# Side-chain requirements of a minibinder against KaiB

A phenylalanine on a helix of the circadian clock protein KaiB offers a binder an aromatic surface to cover. Beside it runs a β-strand whose backbone is available for pairing, and charged side chains border both features.

Target sequence: MDEGDETVQSGTEPGENSYILRLYVAGQTRKSLAAFANLKKICEEHLQGRYKIEVVDLLEKPQLAKGDQILAIPTLVRQLPPPLKKIIGDLSNTEKVLVGLDLRPANQND

Starting minibinder, 63 residues: GPPEKLMDYDEAVRFINSLKISRSFRRMLFRFAEDARDEGKYVYMEKRGNSVRLHASSEAAAQ

A model of the two together, with the target as the first chain:
């Protein structure tokens, strides 16, 4: 009889990684509002329970665009998990967002 | 410290009004809360430095 659990398991919590998705906007421009609405829809339809959205309004602190290397507005950045991935625009193409940021929908069998 | 607390619409409105943010950013957060209310969901919002972290959930927070 082999009792061979030779692997030490640390006390990690079971669970799913949550995506941290940061959206850089500049006030209520048409593209920024569309990006926010589209991001909500993508998260609620495909990532339910596994996401947090962080919104940064560059009208409040424009210098953040330079420090965070944001070249266009709006920009969505997957902060977690690594590596960092970005997509620019109003996020109207759901598949482009999911594939471009490697976001795994909740109801896939993988 | 207190963890993520999900808010109903009235709680979210009070939280958003307490934030020191631009008028346009505040309107965006109100829109998020309104959409969640219209879908029967609760919201989480937390001011984190220069960002607001947020999500919506069908389940009320454990408090």
């Amino acid at each position: 009889m082999d009792e061979g659990d030779e692997t030490v398991q640390s006390g990690t919590e079971p669970g799913e990684n949550s995506y941290i998705l940061r959206l850089y906007v500049a006030g209520q421009t048409r593209k920024s509002l569309a990006a926010f609405a589209n991001l909500k829809k993508i998260c609620e339809e495909h990532l339910q329970g596994r996401y947090k959205i962080e919104v940064v309004d560059l009208l409040e602190k424009p210098q953040l665009a330079k420090g965070d290397q944001i070249l266009a507005i709006p920009t969505l950045v997957r902060q977690l998990p690594p590596p960092l991935k970005k997509i620019i625009g109003d996020l109207s193409n759901t598949e482009k967002v999911l594939v471009g940021l490697d976001l795994r929908p909740a109801n896939q069998n993988d | 410290g207190p963890p993520e607390k999900l808010m109903d619409y009235d709680e979210a409105v009070r939280f958003i009004n307490s934030l020191k943010i631009s008028r346009s950013f505040r309107r965006m957060l109100f829109r998020f809360a309104e959409d969640a209310r219209d879908e029967g969901k609760y919201v989480y919002m937390e001011k984190r430095g220069n960002s607001v972290r947020l999500h919506a959930s069908s389940e009320a927070a454990a408090q």

In the starting design, the binder's second strand pairs with this target strand through backbone hydrogen bonds, from binder Val52 to target Val55 and from binder Leu54 to target Ile53. Leu54 also meets the phenylalanine, target Phe36, as do Met28 and Phe32 of the binder's second helix.

All structures and binding effects described here are computed, and none is measured. Each candidate is made from and compared with the working design, the best one found up to that point.

## The paired strand and its surroundings

The first candidate, R53I, replaces a binder strand arginine that lies against target Ile20, Lys52 and Glu54 and forms a salt bridge with the glutamate. The substitution is predicted to impair binding and is dropped. No reliable bound arrangement emerges, so the reason can only be inferred: a short, branched hydrocarbon has neither the reach nor the guanidinium group with which arginine engages Glu54.

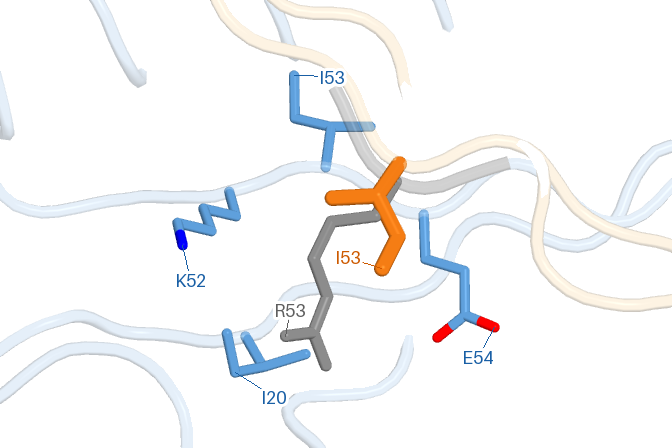
Binder substitution R53I, with the old side chain in gray, the new one in orange, and target Ile20, Lys52, Ile53 and Glu54 in blue. In every panel, a dashed line is a polar contact in that particular model; the text follows the consensus of the predictions, so the two can differ.

R31A shortens an arginine of the binder's second helix that only grazes target Lys40. The modelled interaction is essentially unchanged, and the working design keeps Arg31. Alanine makes no consistent target contact, and binder Arg53 loses its contact with target Ile20, which suggests that neither Arg31 nor that contact contributes much.

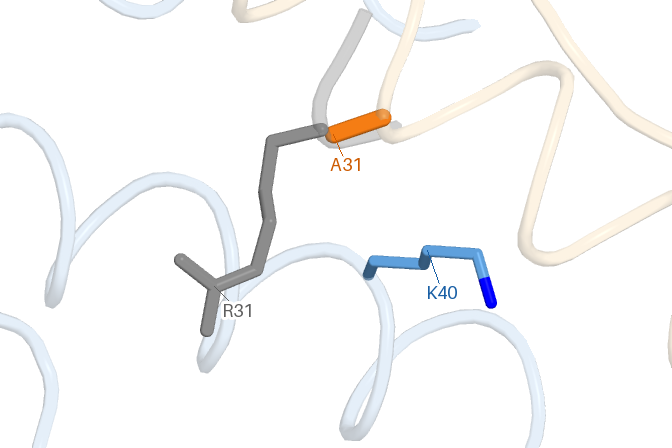
Binder substitution R31A beside target Lys40.

I21R+L54W alters both a binder loop isoleucine, in marginal contact with target Glu60, and the strand leucine that rests on target Phe36 and Ile53. The pair is expected to reduce affinity greatly and is discarded. The binder can no longer be placed with confidence. Tryptophan may be too bulky for the space beside Phe36, but its effect cannot be separated from that of the new loop charge.

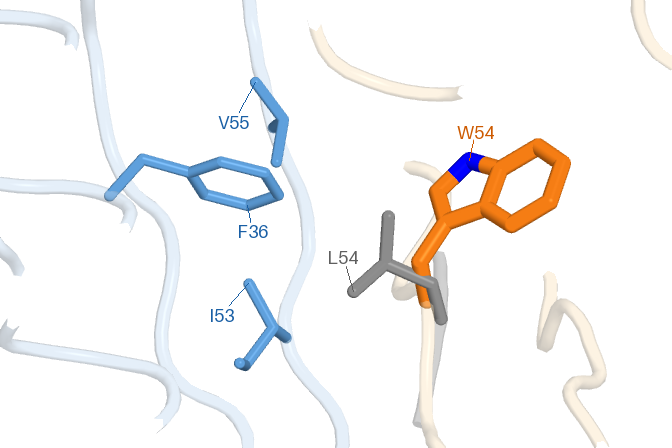
L54W, with the variant laid onto the earlier design's pose, near target Phe36, Ile53 and Val55.

With L54V, the same leucine against target Phe36 and Ile53 is replaced alone. The modelled interaction gets weaker, so Leu54 stays. Valine touches both residues and preserves the backbone pairing with Ile53, so the contacts alone do not explain the loss. Being one carbon smaller, it plausibly fills the space less completely.

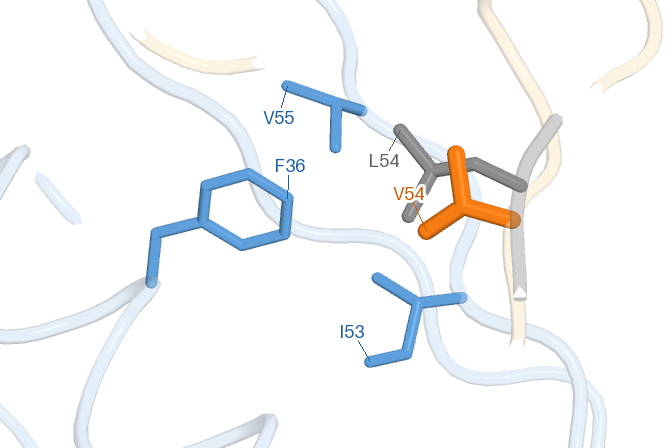
L54V with target Phe36, Ile53 and Val55.

V52A+R53V changes adjacent binder strand residues: the valine whose backbone pairs with target Val55, and the arginine that contacts target Ile20, Lys52 and Glu54. This candidate is predicted to be strongly deleterious and is not kept. Its bound position is uncertain. Valine cannot supply the salt bridge, and alanine favors strand conformations less than valine does, so either substitution could contribute.

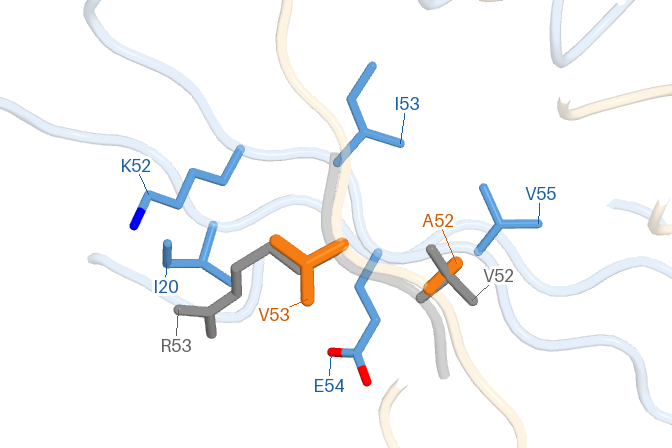
V52A+R53V opposite target Ile20 and the stretch from Lys52 to Val55.

L54H puts an imidazole ring where the binder's leucine meets target Phe36 and Ile53. A large reduction in affinity is expected, and the leucine is retained. The prediction yields no dependable complex. A likely cause is the cost of burying a rigid, polar ring against nonpolar side chains that cannot satisfy its hydrogen bonding.

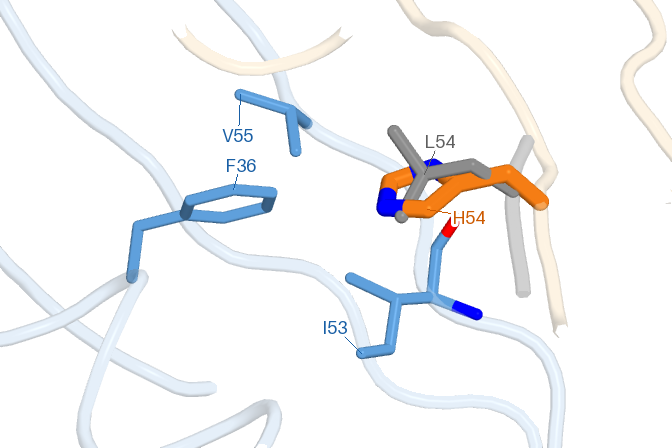
L54H with target Phe36, Ile53 and Val55.

R53K exchanges the binder arginine that bridges to target Glu54, and touches Ile20 and Lys52, for another cation. The modelled interaction gets much weaker, and Arg53 remains. As with isoleucine, the binder finds no well-defined placement. Positive charge thus appears insufficient here, and the flat guanidinium group, with its several hydrogen-bond donors, probably matters in itself.

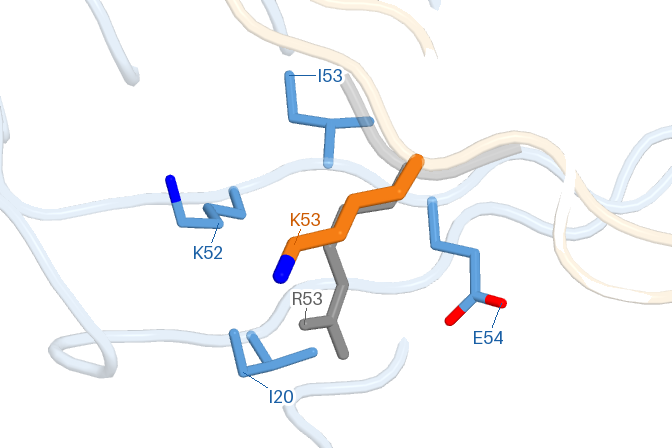
R53K near target Ile20, Lys52, Ile53 and Glu54.

V52L+L54F enlarges the binder residues that pair with the backbone of target Val55 and Ile53, the second of which also meets target Phe36. Together the substitutions are predicted to impair binding severely, and both are set aside. There is no trustworthy bound structure to inspect. Phenylalanine may crowd the space beside Phe36, or leucine may support the strand less well than valine, but neither effect is isolated.

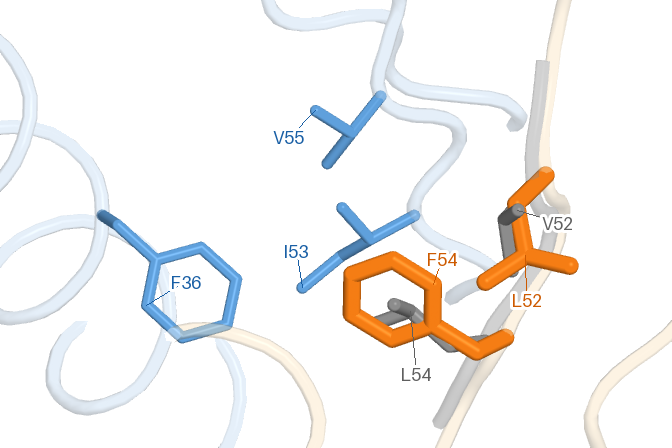
V52L+L54F with target Phe36, Ile53 and Val55.

## The ends of the strand and the second helix

A56M lengthens the residue at the end of the binder's second strand, where alanine contributes a backbone hydrogen bond to target Tyr51. The substitution is expected to enhance affinity, and this candidate becomes the working design. Methionine keeps the hydrogen bond and reaches Lys40 and Glu44 on the target helix. Its flexible, uncharged chain probably settles along the hydrocarbon portions of those charged residues.

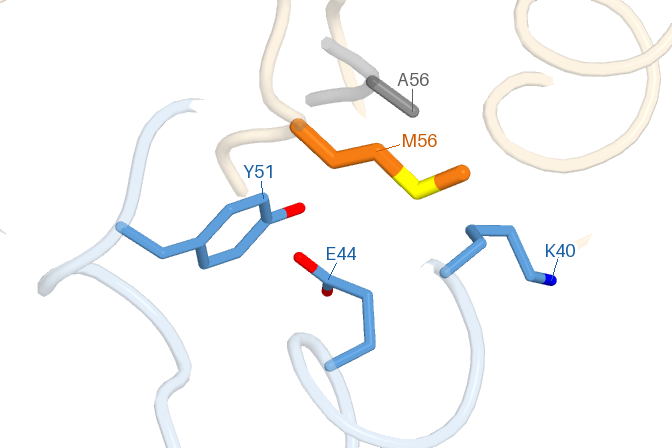
A56M among target Lys40, Glu44 and Tyr51.

In the Met56 design, Arg27 of the binder's second helix only brushes target Gln28, and R27L replaces it with leucine. The change is predicted to be neutral and is not adopted. Leucine makes the same glancing contact, consistent with a peripheral position that contributes little in this design.

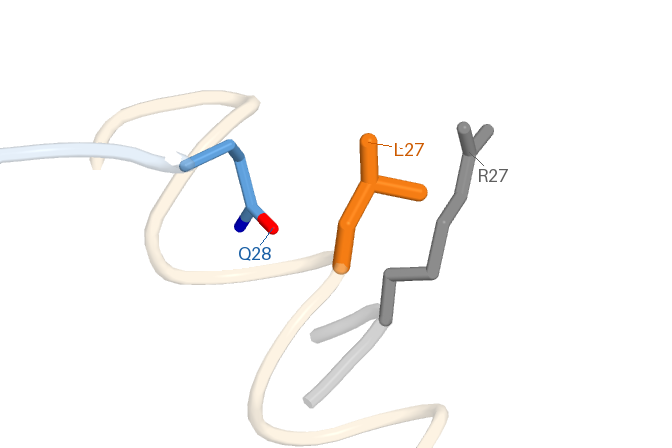
R27L beside target Gln28.

E39L removes a charge from the same binder helix, where Glu39 sits near the like-charged target Glu44 and now forms a salt bridge with target Lys40. Affinity is expected to fall, so the glutamate stays. Leucine has no persistent contact with the target. The attraction to Lys40 seems to be worth more than any relief from repulsion by Glu44.

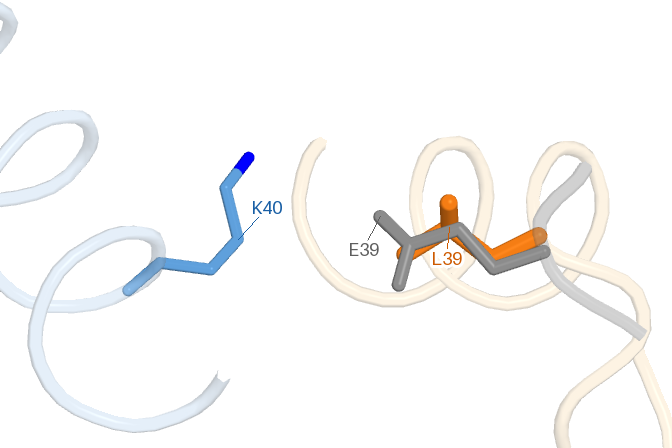
E39L beside target Lys40.

N50T lies in the binder loop leading into the second strand, where asparagine rests against target Lys61 and Leu64. The substitution is predicted to be deleterious, and Asn50 is kept. Threonine still meets Lys61 but loses Leu64, perhaps because it branches close to the backbone and does not extend as far.

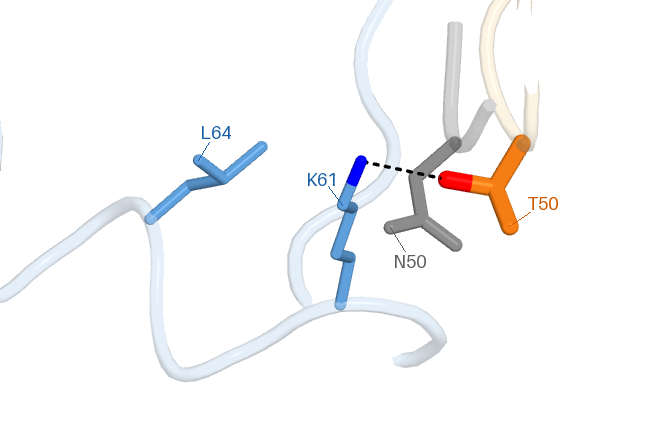
N50T with target Lys61 and Leu64.

M56W places an indole ring where the binder's methionine lies along target Lys40 and Glu44. The modelled interaction gets weaker, leaving Met56 in place. Tryptophan retains both contacts and the backbone hydrogen bond to target Tyr51. Elsewhere, binder Arg27 gains a hydrogen bond to target Gln28, while binder Glu39 loses its salt bridge to Lys40. The bulky ring may displace that lysine from its partner.

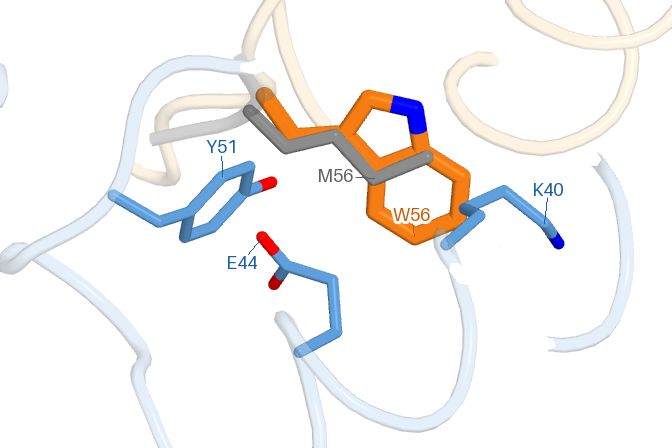
M56W among target Lys40, Glu44 and Tyr51.

S24A+F25L alters the start of the binder's second helix, where in the working design serine touches target Gln28 and phenylalanine touches target Val55. The pair is predicted to improve binding and joins Met56 in the working design. Ala24 meets target Gly27 as well as Gln28, and Leu25 meets target Asp57 as well as Val55. Nearby, binder Ser22 settles against Asp57, and binder Arg27 gains a hydrogen bond to Gln28 and a contact with target Leu33. Smaller, helix-favoring side chains may let this segment sit closer, although neither substitution can be credited alone.

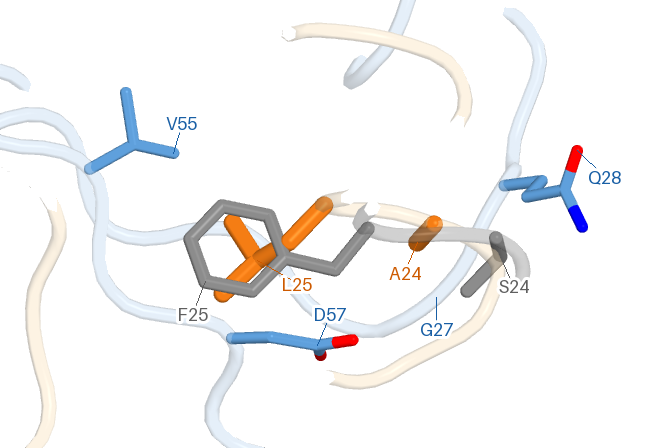
S24A+F25L with target Gly27, Gln28, Val55 and Asp57.

## Positions flanking the backbone pairing

M56R introduces a positive charge at the binder methionine that contacts target Lys40 and Glu44 and bonds through its backbone to target Tyr51. It is expected to reduce affinity and is not carried forward. Arginine touches Glu44 without forming a salt bridge and loses the other two partners. Binder Glu39 also parts from Lys40 and Glu44, although binder His55 gains contact with target Lys52. Repulsion between the arginine and Lys40 may unsettle this cluster.

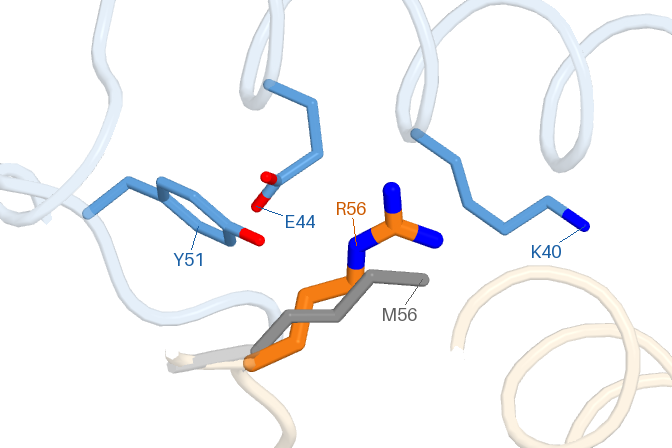
M56R among target Lys40, Glu44 and Tyr51.

S51A removes the hydroxyl from the first residue of the binder's second strand, which lightly contacts target Glu54, Val55 and Val56. Predicted binding is about the same, and Ser51 remains. Alanine skims the same residues, and binder His55 gains contact with target Lys52. The hydroxyl appears to add little to the interface.

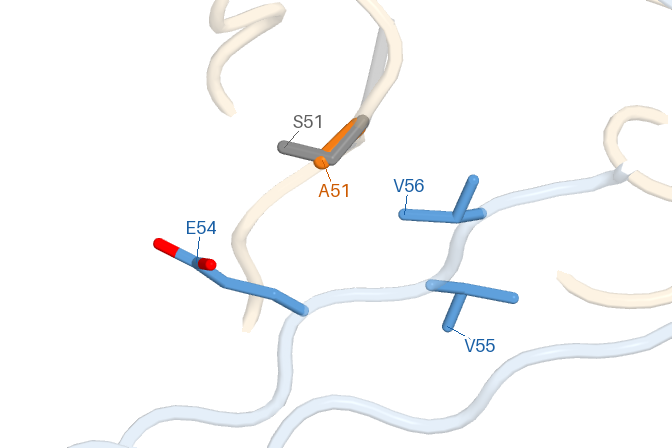
S51A opposite target Glu54, Val55 and Val56.

H55W enlarges the ring of a binder strand histidine that leans on target Tyr51. The modelled interaction gets stronger, and the substitution enters the working design. Tryptophan keeps Tyr51 and extends to target Pro14 and Lys52, while binder Arg53 comes close to the like charge of Lys52. Indole rings often lie favorably against proline rings and lysine chains, and this broader coverage probably outweighs any repulsion.

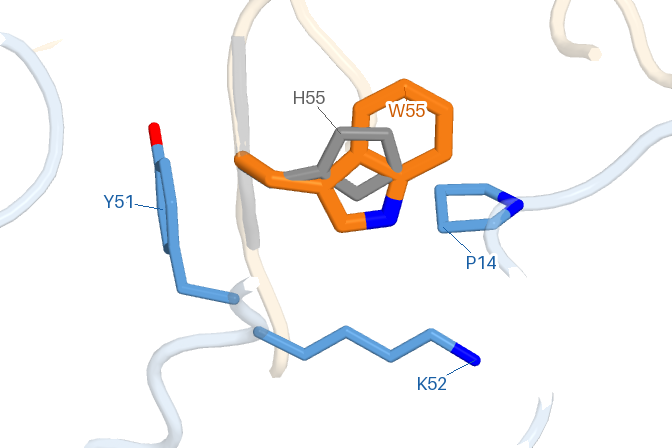
H55W with target Pro14, Tyr51 and Lys52.

## What the KaiB surface favors

The best design overall carries S24A+F25L+H55W+A56M. Its interface is confidently predicted, and its modelled interaction is much stronger than that of the starting design.

Final sequence: GPPEKLMDYDEAVRFINSLKISRALRRMLFRFAEDARDEGKYVYMEKRGNSVRLWMSSEAAAQ

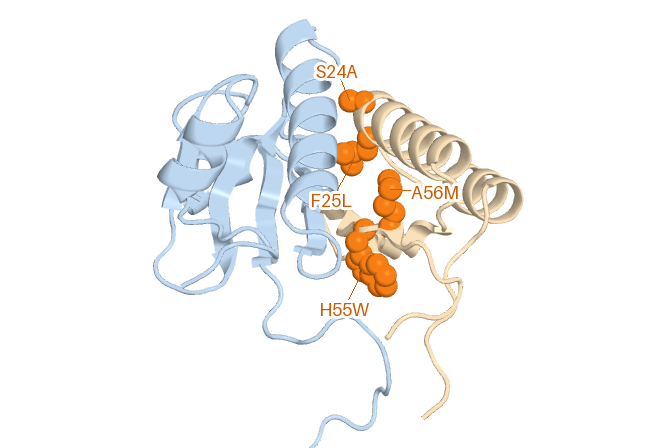
The whole final complex, with the target in pale blue, the binder in pale orange, and side chains that differ from the start as orange spheres.

The predictions favor a binder strand that pairs with target Ile53 and Val55, with leucine at binder position 54 against target Phe36 and arginine at position 53 bridging to target Glu54. Further along, they favor a broad aromatic side chain at position 55, covering target Pro14, Tyr51 and Lys52, and a flexible, uncharged one at position 56, beside target Lys40 and Glu44. In the preceding binder loop, asparagine at position 50 maintains contact with target Leu64.

On the binder helix, the preferred arrangement combines Ala24 and Leu25 with a Glu39 that bridges to target Lys40. Binder Met28 and Phe32 cover Phe36, and Asp35 also bridges to Lys40, although alternatives at these positions are untested. Positions 27, 31 and 51 each tolerate the one substitution tried.

The predictions argue against a smaller or polar residue at binder position 54, and possibly against large aromatics there, which are tested only alongside other substitutions. They also disfavor replacing Arg53, even with lysine, exchanging Asn50 for threonine or Glu39 for leucine, and placing a bulky ring or a positive charge at position 56.